# A minibinder at the tryptophan site of a helix-turn-helix protein

A tryptophan on a helix was the landmark of this site, which belonged to a helix-turn-helix domain-containing protein from Pseudomonadaceae. Around its broad indole ring lay a proline, a glutamine, a histidine and several basic side chains. Variants of an 80-residue minibinder were compared against this surface. All effects on binding were assessed by scoring computed models of the complex, so neither the structures nor the outcomes were measured.

Target sequence: METTKSDSDLCREALEKVLELCKGSQSELARRIGGTVKQPHVWKWLRAGRVPVERVHAVSRAVDGAVLPHELRPDLPELFPAPDVVSAAAGKLVASGGSAVAKAA

Starting binder sequence: SFKIPKRLTKRFERIYIDYLNNGKTVSKDDVKEFAKALQDLIDNADKYGFPQDVKDFLNNLPDLPPEEQVEFIWELVQEQ

Predicted complex (target, then binder):
Amino acid sequence: METTKSDSDLCREALEKVLELCKGSQSELARRIGGTVKQPHVWKWLRAGRVPVERVHAVSRAVDGAVLPHELRPDLPELFPAPDVVSAAAGKLVASGGSAVAKAA
Amino acid sequence: SFKIPKRLTKRFERIYIDYLNNGKTVSKDDVKEFAKALQDLIDNADKYGFPQDVKDFLNNLPDLPPEEQVEFIWELVQEQ
Repeated sequence: METTKSDSDLCREALEKVLELCKGSQSELARRIGGTVKQPHVWKWLRAGRVPVERVHAVSRAVDGAVLPHELRPDLPELFPAPDVVSAAAGKLVASGGSAVAKAA
Repeated sequence: SFKIPKRLTKRFERIYIDYLNNGKTVSKDDVKEFAKALQDLIDNADKYGFPQDVKDFLNNLPDLPPEEQVEFIWELVQEQ
């Protein structure tokens, strides 16, 4: 639908959220990633609106998983699948059944 | 919103064209010429009205291989 965001919009938003978590500092994000990544690389990713495939895991780690790989590249679900369906079901169970009750049995 | 002097954009363009024509390699002479032009941008960033993200970009560019520097500066020039 035209009212839903495209994958490219979602990629850009996820990268911008990462940058926000680095207080808007492209140099700080680059420093957290390390290796050969420098501020000009982050600058270019922001212009492209997405994190390169080989950097997705490092970017997610740079913000302690606050933005997950599948959120950074929703256009590549086979490379970066969303969390397991069992985990989602367990989270639903925790929200509905586990809020105040410990299951000792 | 910022302006790179045309004398510098012409130098960056010539270097970029030569880089493309030379199998995406920057000649030793053009490395030196590029460094001079880049230093002008760095030294005069306030005069040219560069926002902070562009200033950071320019200051970090020399840490990269020359071929990457030429590609990145060309992207900046095209934003003019």

The tryptophan was W43. Its target neighbors Q39, P40, H41, K44 and R47 were also helical, while K38 lay in a loop. The binder faced them with helix 3, helix 4 and the loop between. Every edit was made in the binder, and each mutant was built on and compared with the incumbent, the best design up to that point.

## The side chains around target P40

F57Q replaced a phenylalanine in binder helix 3 that rested against target P40 and W43 and shared a backbone hydrogen bond with Q39. Predicted affinity fell sharply. The mutant could not be placed reliably on the target, so its contacts were unknown. A polar amide was probably a poor substitute for a phenyl group against the proline and indole rings.

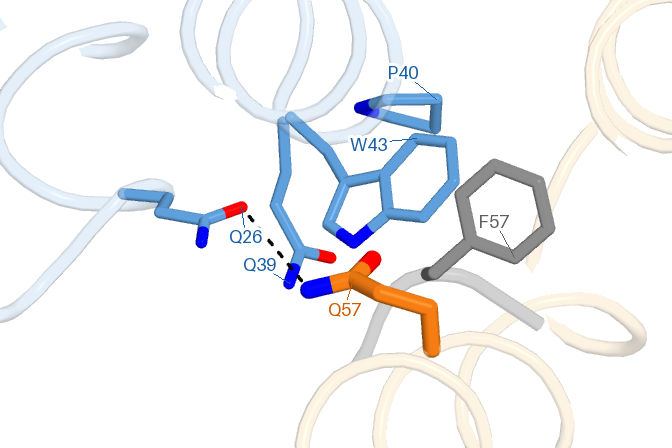
F57Q is shown with the old side chain in gray, the new one in orange, and target Q26, Q39, P40 and W43 in blue. Throughout, dashed lines are the polar contacts of just the one model drawn; the text follows the consensus of the predictions, so the two can differ.

In helix 4, F72L changed a phenylalanine that touched target P40, H41 and K44. This mutant was predicted to bind far better and became the incumbent. The leucine retained only K44 in this model, although it also reached P40 in later ones. The contacts alone did not explain the gain, but a smaller side chain may have let the helix settle more comfortably against the target.

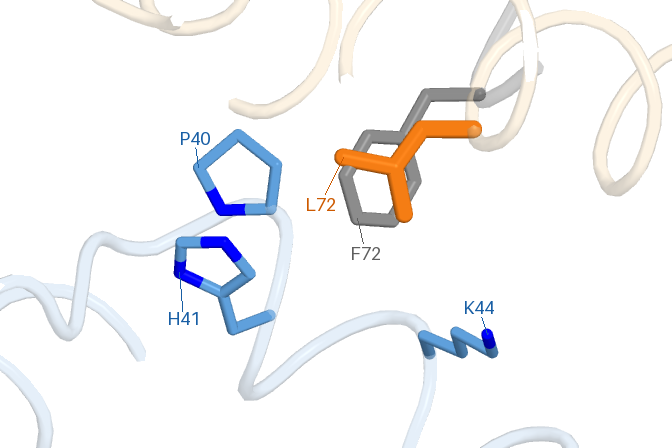
F72L is shown beside target P40, H41 and K44.

The binder's loop residue L64 lay against target K38, P40 and H41. With L64F, predicted affinity fell. The phenylalanine met the same partners, while binder L72 gained contact with P40, binder E79 reached W43, and binder L61 lost P40. The larger ring may have shifted the packing around the proline.

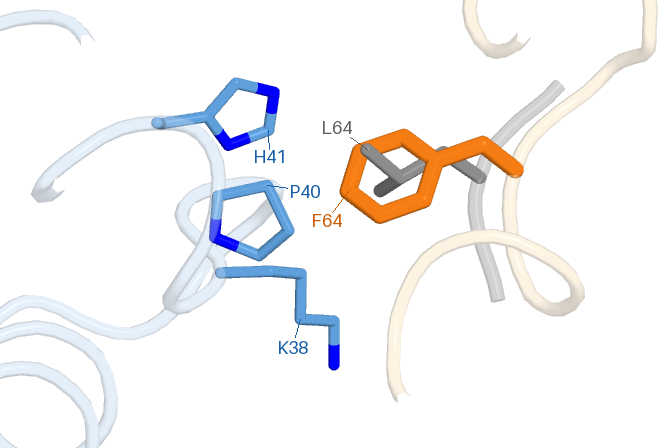
L64F appears with target K38, P40 and H41.

D56L+F57L altered adjacent residues of helix 3: the aspartate touched target Q39, and the phenylalanine covered P40 and W43. The pair was predicted to bind worse. Both leucines preserved the old contacts. Binder N60 added a hydrogen bond to Q39 and binder E75 gained packing and a salt bridge with R47, but binder L61 came away from P40. Leucine may have covered the target's rings less fully than phenylalanine, though the effects of the two edits could not be separated.

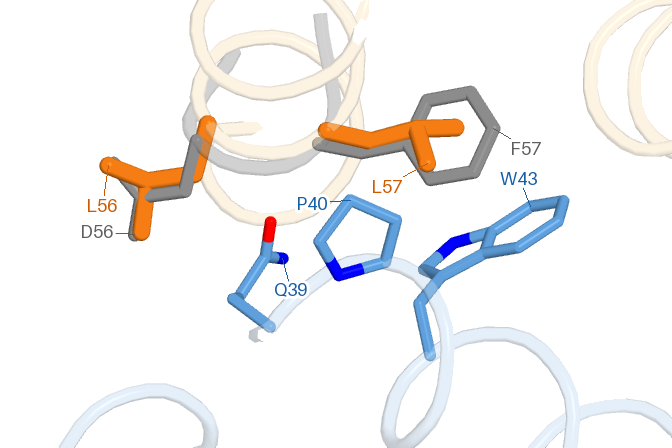
D56L+F57L is drawn with target Q39, P40 and W43.

F57H+L64Y changed both the phenylalanine on target P40 and W43 and the loop leucine on K38, P40 and H41. A large fall in predicted affinity followed, and no dependable model of the complex emerged. Histidine is aromatic but smaller and more polar than phenylalanine, and tyrosine added bulk to the loop. Either change, or both, could have been responsible.

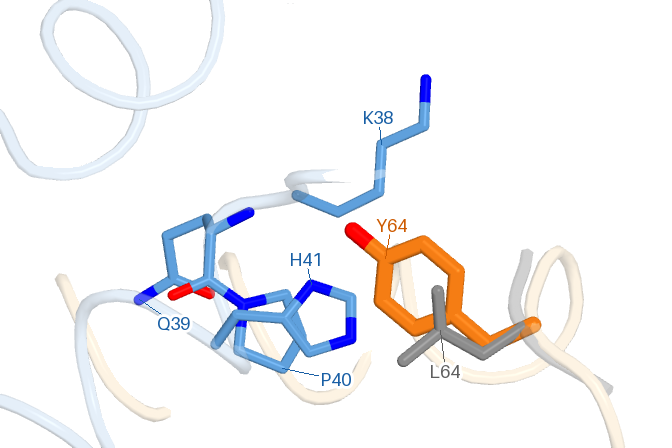
L64Y is shown with the mutant laid onto the earlier design's pose, near target K38, Q39, P40 and H41.

## Helix 3 and the adjoining loop

L58V shortened a helix 3 residue that had no consistent contact with the target. Predicted affinity rose, and the edit joined F72L in the incumbent. The valine made no lasting contact either, so the benefit was presumably indirect, perhaps an adjustment of the binder's own packing next to F57.

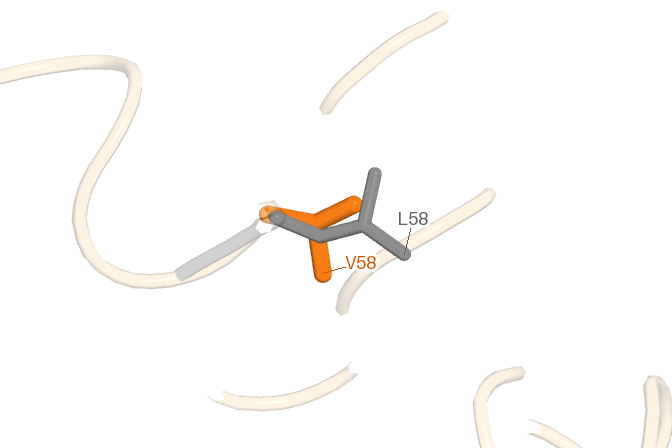
L58V is shown with no target residue near enough to be drawn.

L64F was then made in this new background, where the loop leucine still touched target K38, P40 and H41. The mutant was predicted to bind far worse. The ring kept those partners and no contact changed elsewhere, leaving no visible cause. The losses in both backgrounds suggested that leucine's size and shape suited this spot better than a rigid ring did.

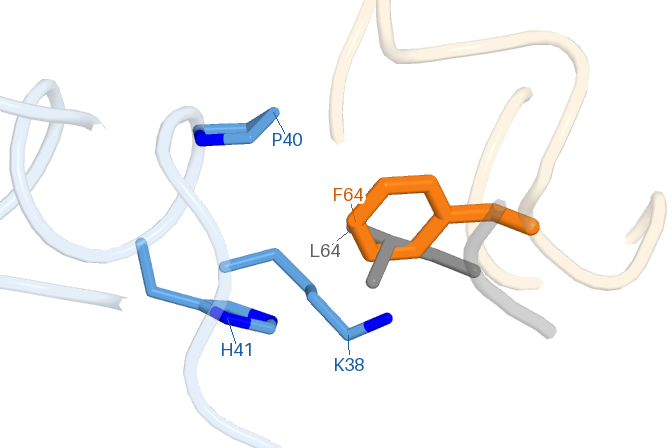
L64F is seen against target K38, P40 and H41.

F57I put an isoleucine in place of the ring that spanned target P40 and W43. Predicted affinity dropped steeply. The new residue held on to W43 and the backbone hydrogen bond to Q39, but not to P40. Binder L61 also lost P40, binder D53 lost a hydrogen bond to W43, and binder L72 gained contact with the indole. Hydrophobicity alone seemed insufficient: a side chain branched close to the backbone apparently could not cover both target rings.

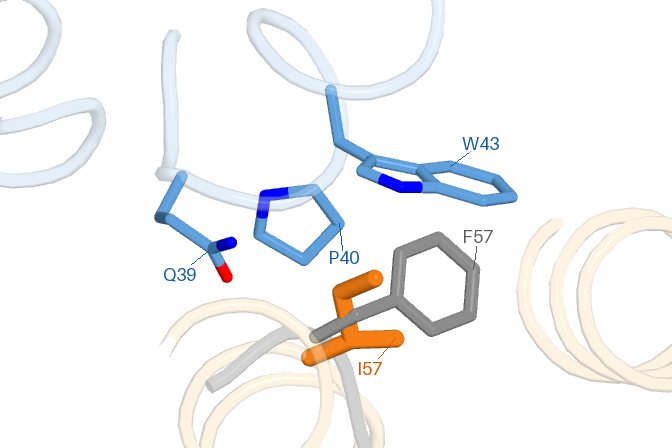
F57I appears beside target Q39, P40 and W43.

## The polar rim and the flanks of target W43

E68L removed a helix 4 glutamate that was hydrogen-bonded to target H41. The result was a large fall in predicted affinity. Leucine only grazed the histidine, and binder D53 lost both its hydrogen bond and its packing with W43. The carboxylate probably supplied a directional interaction that helped orient the binder, something a hydrocarbon side chain could not reproduce.

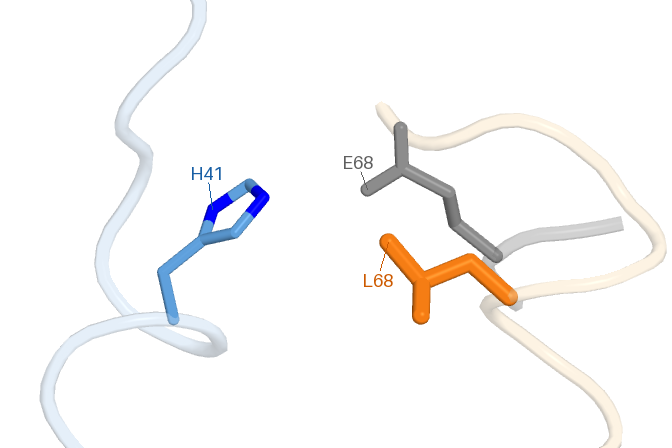
E68L is drawn with target H41.

Farther along helix 4, E75Y replaced a glutamate that leaned on target K44 and formed salt bridges with K44 and R47. Predicted affinity was essentially unchanged, and the incumbent stayed. The tyrosine lay against W43, K44 and R47. Its new packing may have roughly repaid the lost salt bridges, which often contribute only modestly when exposed to water.

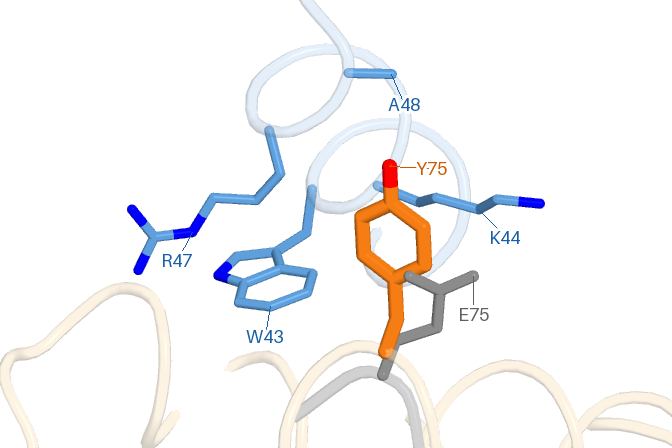
E75Y is shown among target W43, K44, R47 and A48.

V54M lengthened a helix 3 residue that only brushed target W43. The mutant was predicted to bind about as well as the incumbent and was not kept. Methionine made the same marginal contact, so its extra reach seemed to find no useful surface.

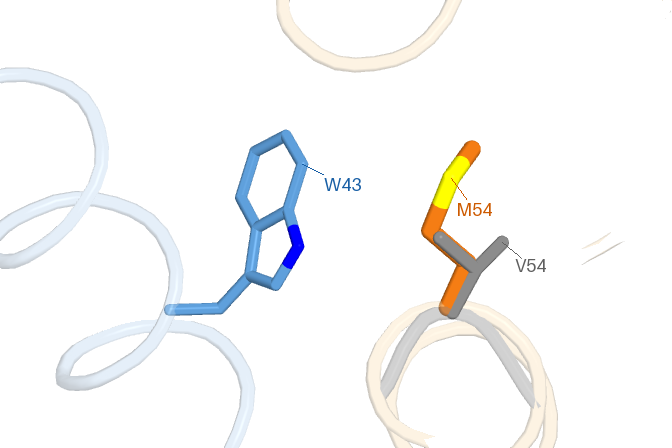
V54M appears next to target W43.

K3H+E79A combined an edit at a loop lysine, which had no regular target partner, with one at a helix 4 glutamate that touched target W43 and R47 and formed a salt bridge with the arginine. Predicted affinity rose, and both edits were carried forward. The histidine had no regular partner either. The alanine still touched W43 and R47 without the salt bridge, and binder E75 lost its bridge to K44. A compact, helix-favoring residue may have fitted well here, but neither edit was tested alone, so the gain belonged to the pair.

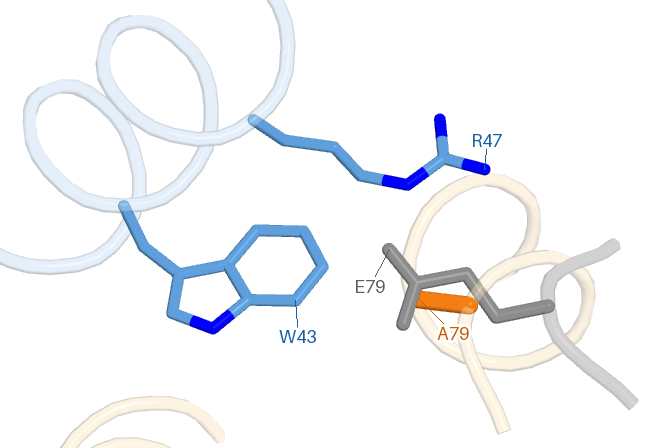
E79A is shown with target W43 and R47.

## The surface from target Q39 to R47

F57R introduced an arginine where the phenylalanine lay on target P40 and W43. The mutant was predicted to bind far worse, and its position on the target was too uncertain for contacts to be read. A positive charge probably suited neither the nonpolar patch nor the basic residues around it.

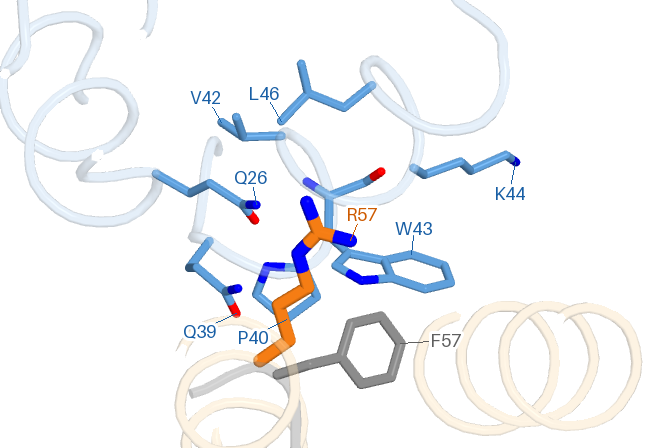
F57R is shown with the mutant laid onto the earlier design's pose, amid target residues including Q39, P40, W43 and K44.

L76E exchanged a helix 4 leucine resting on target W43 for a glutamate. Predicted affinity fell a long way. The glutamate still touched W43 and gained packing and a salt bridge with R47, while binder E75 switched its bridge from R47 to K44. Binder N60 picked up Q39, but binder L72 lost P40 and binder A79 lost W43. The new charge pairing apparently could not make up for weaker nonpolar cover of the indole.

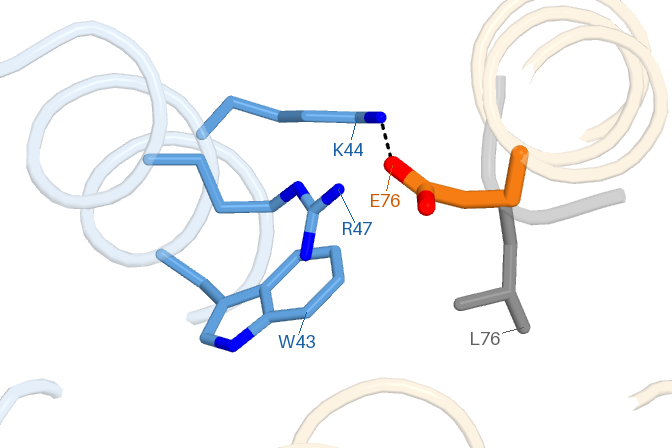
L76E is drawn with the old binder laid onto the new pose, beside target W43, K44 and R47.

F57L+E68L replaced the ring on target P40 and W43 together with the glutamate bonded to H41. This combination was predicted to bind worse. Binder L57 kept the phenylalanine's contacts, and L68 rested against H41 without a hydrogen bond. Binder L64 lost K38 and H41, binder A79 lost W43, and binder E75 gained packing on W43 and R47. Loosening at the loop may have contributed. The fall was milder than for E68L alone, but the incumbent had changed, so this did not show that F57L compensated.

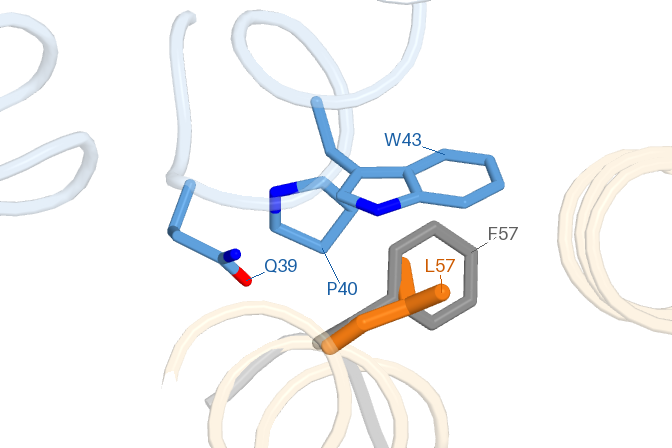
F57L appears with target Q39, P40 and W43.

D53L changed a helix 3 aspartate that both touched and hydrogen-bonded to target W43, and also shared a backbone hydrogen bond with Q39. Predicted affinity fell. Leucine kept the backbone bond and met target Q26, but gave up W43. Binder E75 gained contact with the indole, while binder L64 lost P40. The indole NH is a hydrogen-bond donor, which probably made an acceptor more useful here than added hydrophobic surface.

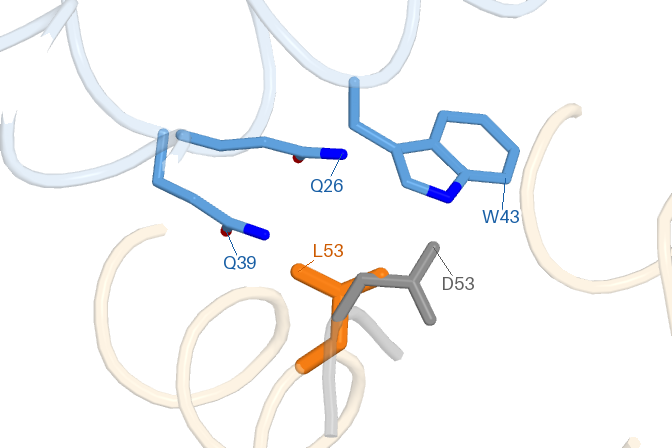
D53L is shown with target Q26, Q39 and W43.

## The interface as a whole

The best design of the series carried K3H+L58V+F72L+E79A. It was predicted to bind far better than the starting binder, and its interface was modelled with confidence.

Final binder sequence: SFHIPKRLTKRFERIYIDYLNNGKTVSKDDVKEFAKALQDLIDNADKYGFPQDVKDFVNNLPDLPPEEQVELIWELVQAQ

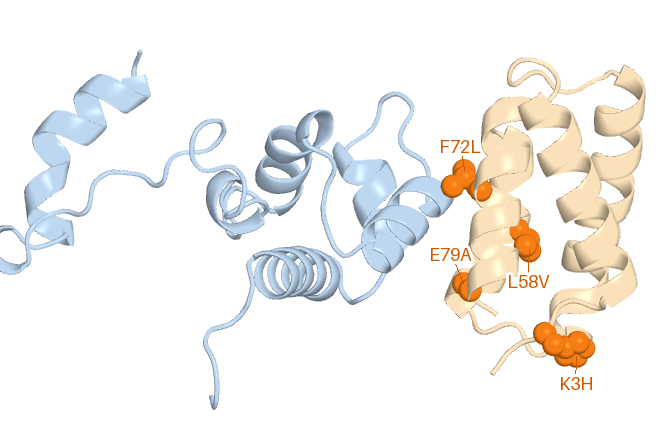
The final complex is shown with the target in pale blue, the binder in pale orange, and the side chains that differ from the start as orange spheres.

The predictions favored a closely fitted nonpolar center over target P40 and W43. Binder position 57 did best with phenylalanine, since every mutant that replaced it lost predicted affinity. Leucine was preferred to phenylalanine at binder positions 64 and 72, and to glutamate at 76. Around this center, the models favored hydrogen-bonding carboxylates, with binder D53 on target W43 and binder E68 on target H41.

The binder's margins were more permissive. Position 75 accepted glutamate or tyrosine, and position 54 valine or methionine. Valine was favored at 58, away from direct contact, and alanine at 79 was favored in combination with histidine at 3. The predictions argued against polar, charged or beta-branched residues at 57, aromatic bulk at 64 and 72, leucine in place of the carboxylates at 53 and 68, and any salt bridge gained at the cost of the nonpolar cover on target W43.